The target is a bacterial four helix bundle protein.

Target sequence: MGEQIKSAKDLRVYKRAYDLSMEIFTISKTWPAEEKFSLTDQIRRSSRSVCANLREAWAKRRYEAHFVSKLTDADGETAETDTWLDYALDCGYIVADEHARLTEENRAVGSMLGSMLNNPQPFVIKKQ

Starting nanobody (VHH), numbered sequentially along the chain: QVQLVESGGGLAKPGGSLRLSCVATGTNFTIVEAGWYRQAPGKDRELVAEIILKDFIYYADSVKGRFTISRDDAKNAVYLQMSDLKSEDTAVYYCNIIALEDIGGEEKHYDYWGQGTRVTVSS

Predicted structure:
């Protein structure tokens, strides 16, 4: 029936952020080699960091302030990823339909993080 | 311990409406996230709609403008109002919730799935 959630990976926001980061990995495999240590590196780092910060937030959720702090870090990474997607479009590495789909998904992740930041209490565990 | 009871599925004609209900019963719990998923024969289960807390609502592109998710915290119920039904909406629909539960003075998060309710749209 019910399964205990032991990590953030069972949260919808995590699953969406993880899938998005994997899609970005896949599409960026064909980007020019000169981007390997610049745009490609930056977008992979920022998109993957969303999930890393979510895991950290989950681990720290006994303390609301720590939970919120890591969520704001994750939210910052979604904003950074949005920027890199714009560059990928303008540099010609992705097409308009691809950019629209990826930014919509990234902004959905950001909106989910915003909802959690507006009401973090149901995610915090305070019992002793 | 939470139990989910789903209802409201059945046969509909194209353009028709159905309302799915998912009622959670139990003690000392709070619904954190809720969603409706569906699985058509031969396809992977897909997210149809979700509601996180009270202010994030997501709909899959295929159902935007036709389906509405809502929750009633007094009844611990989650609803999916389905309108303008199409044959591609035919599937088994599953309710999913994440709950914060207080069991024996210890709070933990749990993931629950309903057993599914069948929706068939045929002309």

All structures and effects described here are predicted by computation, and none has been checked by experiment.

The starting design is the current lead, and the first mutant carries H109N. In CDR3, H109 packs against the target's I5, W58 and F123, pairs its main chain with I5, and hydrogen bonds to the backbone of P122. The substitution is expected to hurt badly. The mutant has no reliable placement on the target, so its contacts cannot be described. The histidine ring joins parts of the target that lie far apart in sequence, and the smaller asparagine, though able to hydrogen bond, probably cannot fill that space.

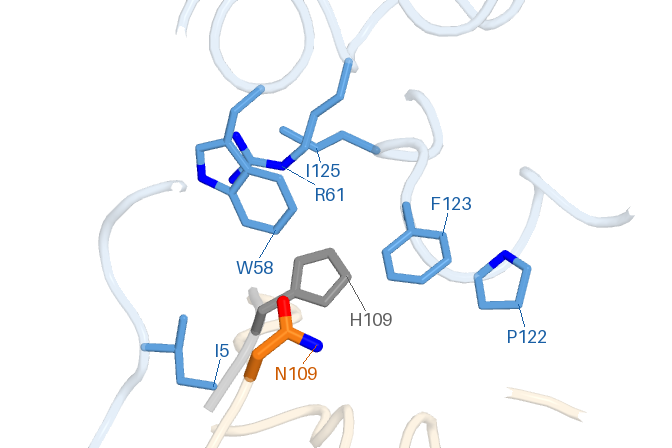
H109N is shown with target residues I5, W58, P122 and F123, with the old side chain in gray, the new one in orange and the target in blue. These views use one predicted model apiece and draw its polar contacts as dashes; some don't hold up in repeat predictions, and the text doesn't count them.

K108R alters the neighboring CDR3 lysine, which rests against the target's Q4. No real difference is expected. The arginine only grazes Q4 and I125, suggesting that this light contact contributes little, and the lysine stays.

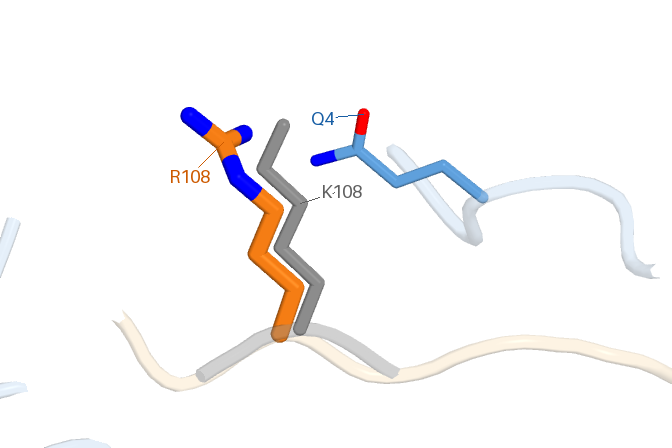
K108R is shown beside the target's Q4.

L100N replaces a CDR3 leucine that packs against the target's P122. This is expected to hurt. The asparagine hydrogen bonds to the backbone of P122 and V124 but no longer packs on the proline. Those bonds, which compete with water, apparently do not repay the loss of nonpolar contact.

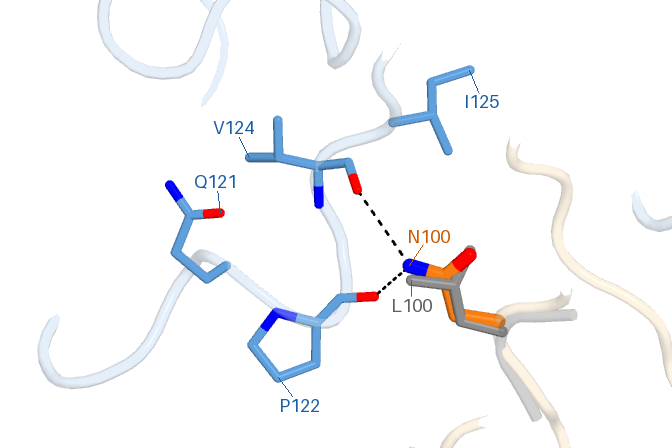
L100N is shown with target residues Q121, P122, V124 and I125.

In CDR2, F56L changes a phenylalanine lying on the target's S111 and M112. The mutant is expected to match the current lead and is not adopted. Leucine covers the same two residues, so the patch seems to accept a hydrophobic side chain without requiring a ring. Nearby, the binder's L53 shifts from N119 to S115 on the target, and its D55 loses a hydrogen bond to that serine.

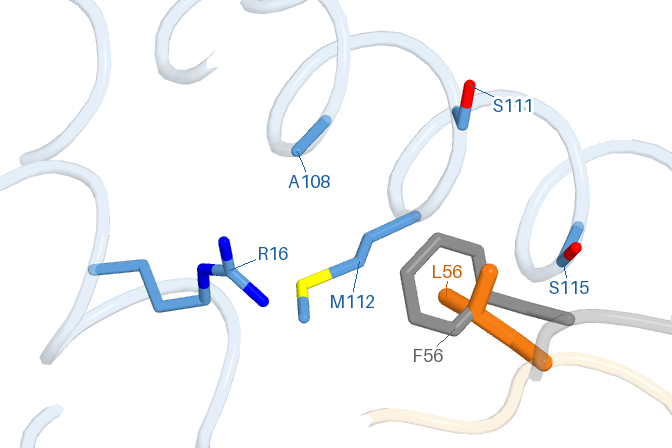
F56L is shown with target residues A108, S111, M112 and S115.

L53Y+I98M+E107W alters two loops. L53 in CDR2 touches the target's N119, P122 and F123. In CDR3, I98 packs on I5 and L11, while E107 lies against I125 and hydrogen bonds to the backbone of K126. Together the substitutions are expected to hurt. Y53 keeps N119 and P122 but leaves F123, which M98 adds to its contacts, and W107 merely packs on K126. The binder's E33 gains a salt bridge to the target's R12, while D55 loses its bond to S115. The missing hydrogen bonds may be the cost, but no single substitution can be blamed.

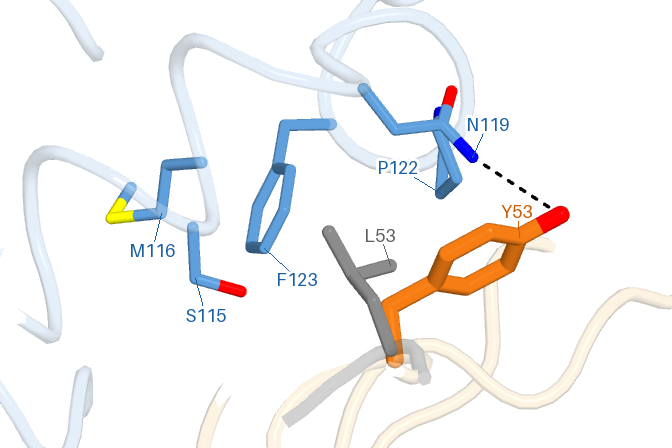
L53Y is shown with target residues S115, N119, P122 and F123.

L100R returns to the leucine on the target's P122. The expected effect is neutral, so leucine remains. Arginine hydrogen bonds to the backbone of Q121 and V124 while still packing on P122, presumably through its long aliphatic stem. Set beside asparagine, this suggests that a polar group is acceptable here provided the proline stays covered.

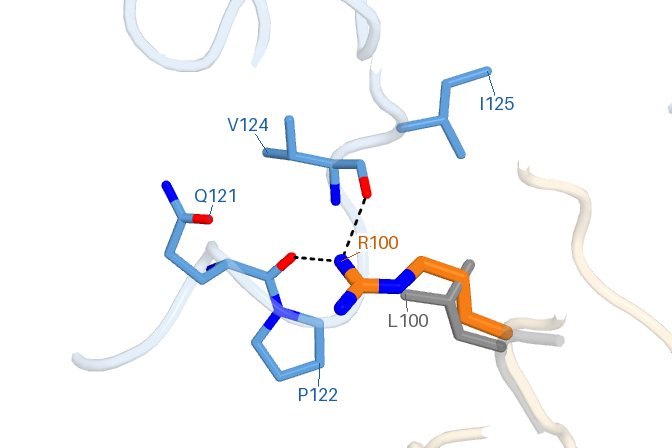
L100R is shown with target residues Q121, P122, V124 and I125.

Y58R replaces a CDR2 tyrosine that packs against the target's R16. This substitution is expected to help, and the mutant becomes the current lead. The new arginine still lies along R16, despite their like charges, and also touches A108 and forms a salt bridge with the target's E105. Elsewhere, the binder's E33 gains packing on R12, and its F56 on A108. Reaching an acidic patch, together with this added packing, probably outweighs the repulsion.

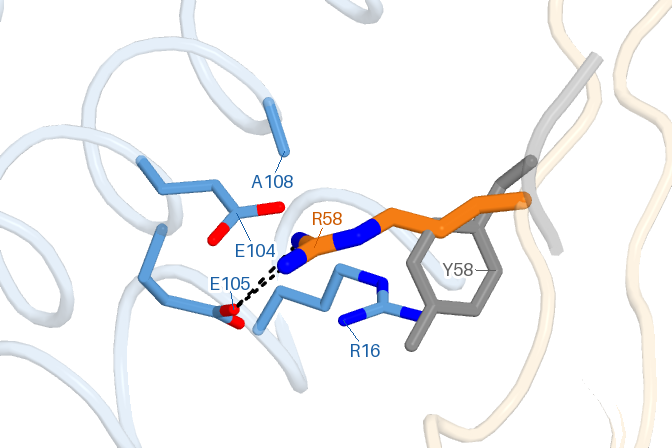
Y58R is shown with target residues R16, E104, E105 and A108.

L100Y+G105K changes the leucine on the target's P122 and a CDR3 glycine that only brushes Q128. The pair is expected to hurt severely. Y100 makes little contact with P122 or V124, and K105 scarcely reaches the target's K127 and Q128. The binder's V32 also loses P122, and its D61 comes near the like-charged E104. Uncovering the proline would fit the earlier results at position 100, although losing a flexible glycine or placing lysine near the target's basic tail could also matter.

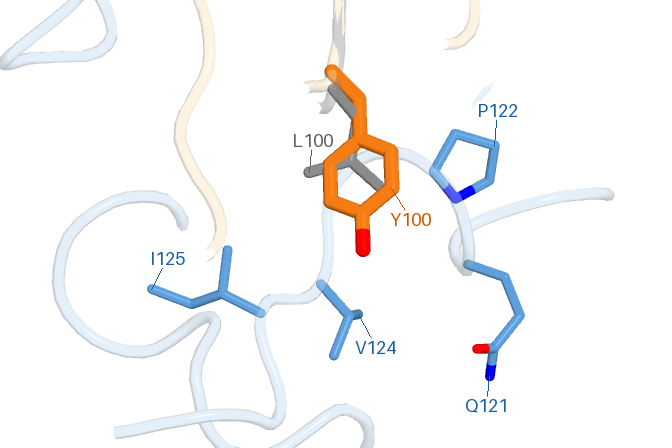
L100Y is shown with target residues Q121, P122, V124 and I125.

K54S+D111R combines a CDR2 lysine that has no persistent target contact with a CDR3 aspartate that packs on I5 and pairs its main chain with E3. The combination is expected to help, and both substitutions pass into the current lead. R111 preserves the aspartate's contacts and adds a hydrogen bond to the backbone of the target's D10, while S54 remains out of steady contact. The binder's Y110 gains G2, and its R58 now simply packs on R16. Exchanging a negative charge for a positive one near the acidic E3 and D10 is a plausible explanation, but the serine's share is unknown.

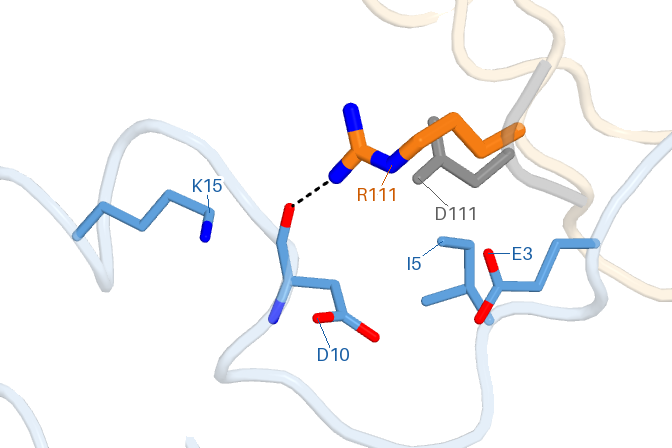
D111R is shown with target residues E3, I5, D10 and K15.

D55I+R58Y removes an aspartate that hydrogen bonds to the target's S115 and restores tyrosine in place of the arginine on R16. It is expected to hurt a great deal. I55 can only pack against the serine, and Y58 packs on R16. The binder's E33 loses its contacts with the target's L11 and R12, although Y37 gains a hydrogen bond to R12. Undoing a favorable substitution while removing a polar partner for S115 probably accounts for the decline.

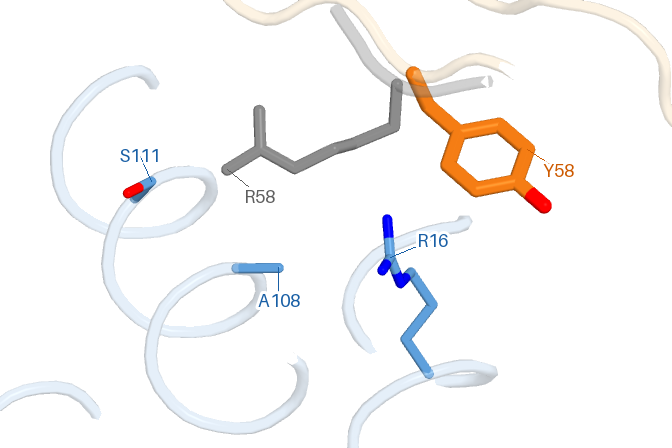
R58Y is shown with target residues R16, A108 and S111.

R58L+Y110T+R111H replaces the arginine on the target's R16, the CDR3 tyrosine spanning G2, E3 and Q4, and the arginine that contacts E3, I5 and the D10 backbone. This mutant, too, is expected to hurt substantially. L58 packs on R12, R16 and M112, but T110 no longer reaches Q4. H111 keeps E3 and I5 and touches D10 without the hydrogen bond. The binder's E50 also loses a salt bridge to R16. Broader packing at position 58 does not rescue the combination, perhaps because two positive charges and an aromatic surface disappear at once.

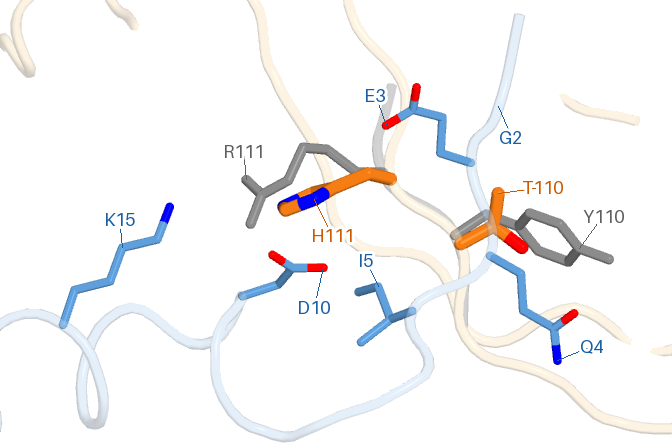
R111H and Y110T are shown with target residues G2, E3, Q4, I5 and D10.

V32A+E107D shortens two side chains. V32 in CDR1 packs on the target's P122 and F123, and E107 packs on I125 and K126 while bonding to the K126 backbone. The pair is expected to neither help nor hurt, and the current lead stands. A32 retains both partners. D107 keeps I125 and the bond to K126, and adds packing and hydrogen bonds with K127. The shorter residues appear able to do much the same jobs, although opposing effects could be cancelling.

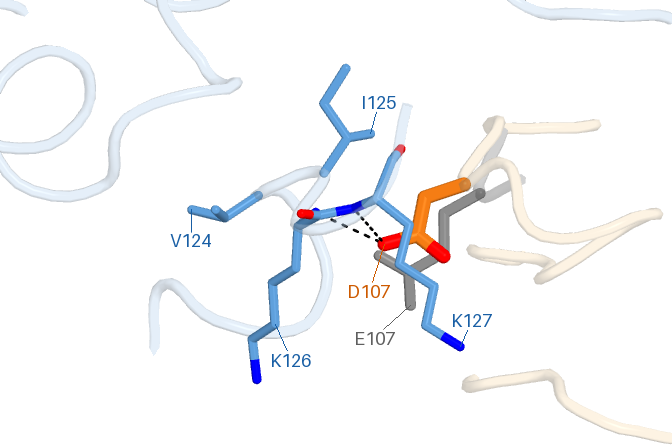
E107D is shown with target residues V124, I125, K126 and K127.

R58Y+D102R exchanges the arginine on the target's R16 and reverses the charge of a CDR3 aspartate that forms a salt bridge with K126. These substitutions are expected to hurt. Y58 packs on R16, R102 only skims Q128, and the binder's E33 again loses L11 and R12. The broken salt bridge is a likely cost, but tyrosine has already compared unfavorably with arginine at position 58, so the two effects cannot be separated.

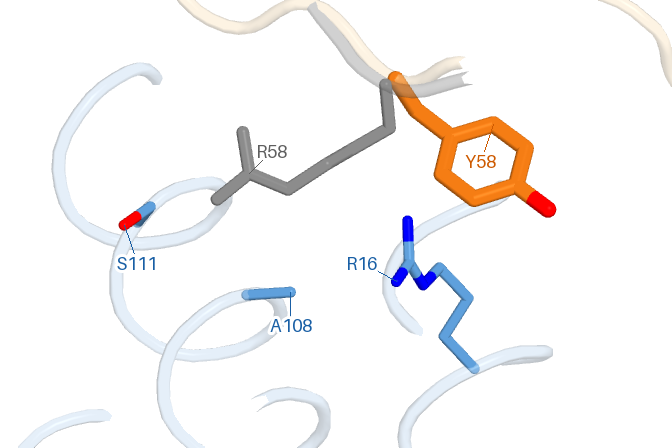
R58Y is shown with target residues R16, A108 and S111.

E33P+Y110L alters the CDR1 glutamate that packs on the target's L11 and R12 and bonds to the R12 backbone, along with the tyrosine over G2, E3 and Q4. The change is expected to hurt greatly, and no dependable arrangement of the complex emerges. Proline cannot supply the glutamate's side-chain hydrogen bond and may distort the loop, while leucine offers less surface than tyrosine. Either could be responsible.

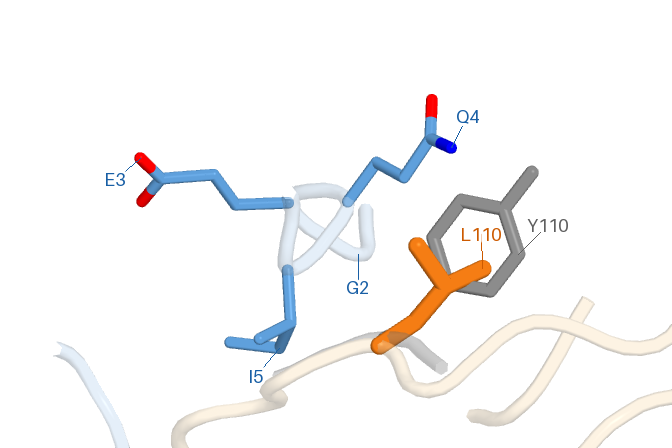
Y110L is shown with target residues G2, E3, Q4 and I5, with the mutant laid onto the current lead's pose.

V32I+I52V+L53G enlarges the valine on the target's P122 and F123 and trims two CDR2 residues: I52, which touches R12 and M112, and L53, which touches S115, P122 and F123. The trio is expected to help and becomes the current lead. I32 and V52 keep their predecessors' partners, while G53 makes only faint contact. The main chains of V52 and S54 now hydrogen bond to the target's S115, and the binder's T30 packs on P122. Less bulk may let CDR2 settle against the helix while CDR1 covers the proline, though the individual contributions are unresolved.

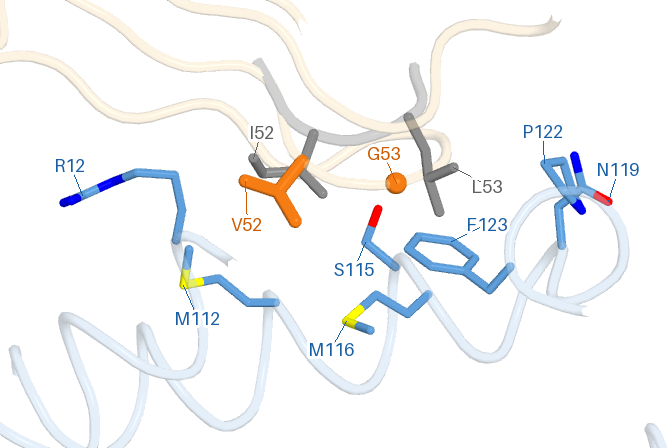
I52V and L53G are shown with target residues R12, M112, S115, P122 and F123.

This mutant is the best design overall. It carries V32I+I52V+L53G+K54S+Y58R+D111R and is predicted to be far better than the start, with a confidently modelled interface.

Final sequence: QVQLVESGGGLAKPGGSLRLSCVATGTNFTIIEAGWYRQAPGKDRELVAEIVGSDFIRYADSVKGRFTISRDDAKNAVYLQMSDLKSEDTAVYYCNIIALEDIGGEEKHYRYWGQGTRVTVSS

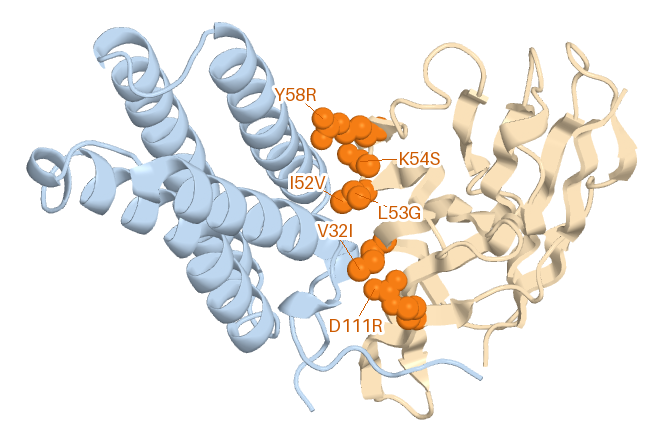
The whole final complex is shown with the target in pale blue, the binder in pale orange and the side chains that differ from the start as orange spheres.

For this target, the predictions favor a CDR3 anchored by H109 among the target's I5, W58 and F123, with main-chain pairing to E3 and I5. The leading designs keep tyrosine at binder position 110 over G2 to Q4 and arginine at 111 near D10. The target's P122 and F123 suit nonpolar packing, supplied by an aliphatic residue at binder position 32 and, on the proline, by leucine or an arginine stem at 100.

Along the target's helix, the predictions favor a hydrophobic residue at binder position 56 on M112, and a compact stretch from 52 to 55 that hydrogen bonds to S115. Charges are best matched patch by patch: the binder's E33 and E50 face R12, E50 also pairs with R16, and D102 and E107 meet K126, while R58 reaches E104 and E105 in the final model. The clearest things to avoid are asparagine at 109, uncovering P122, and giving up arginine at 58. Proline at 33, isoleucine at 55, smaller residues at 110 and a positive charge at 102 also call for caution, although each appears only in combination with other substitutions.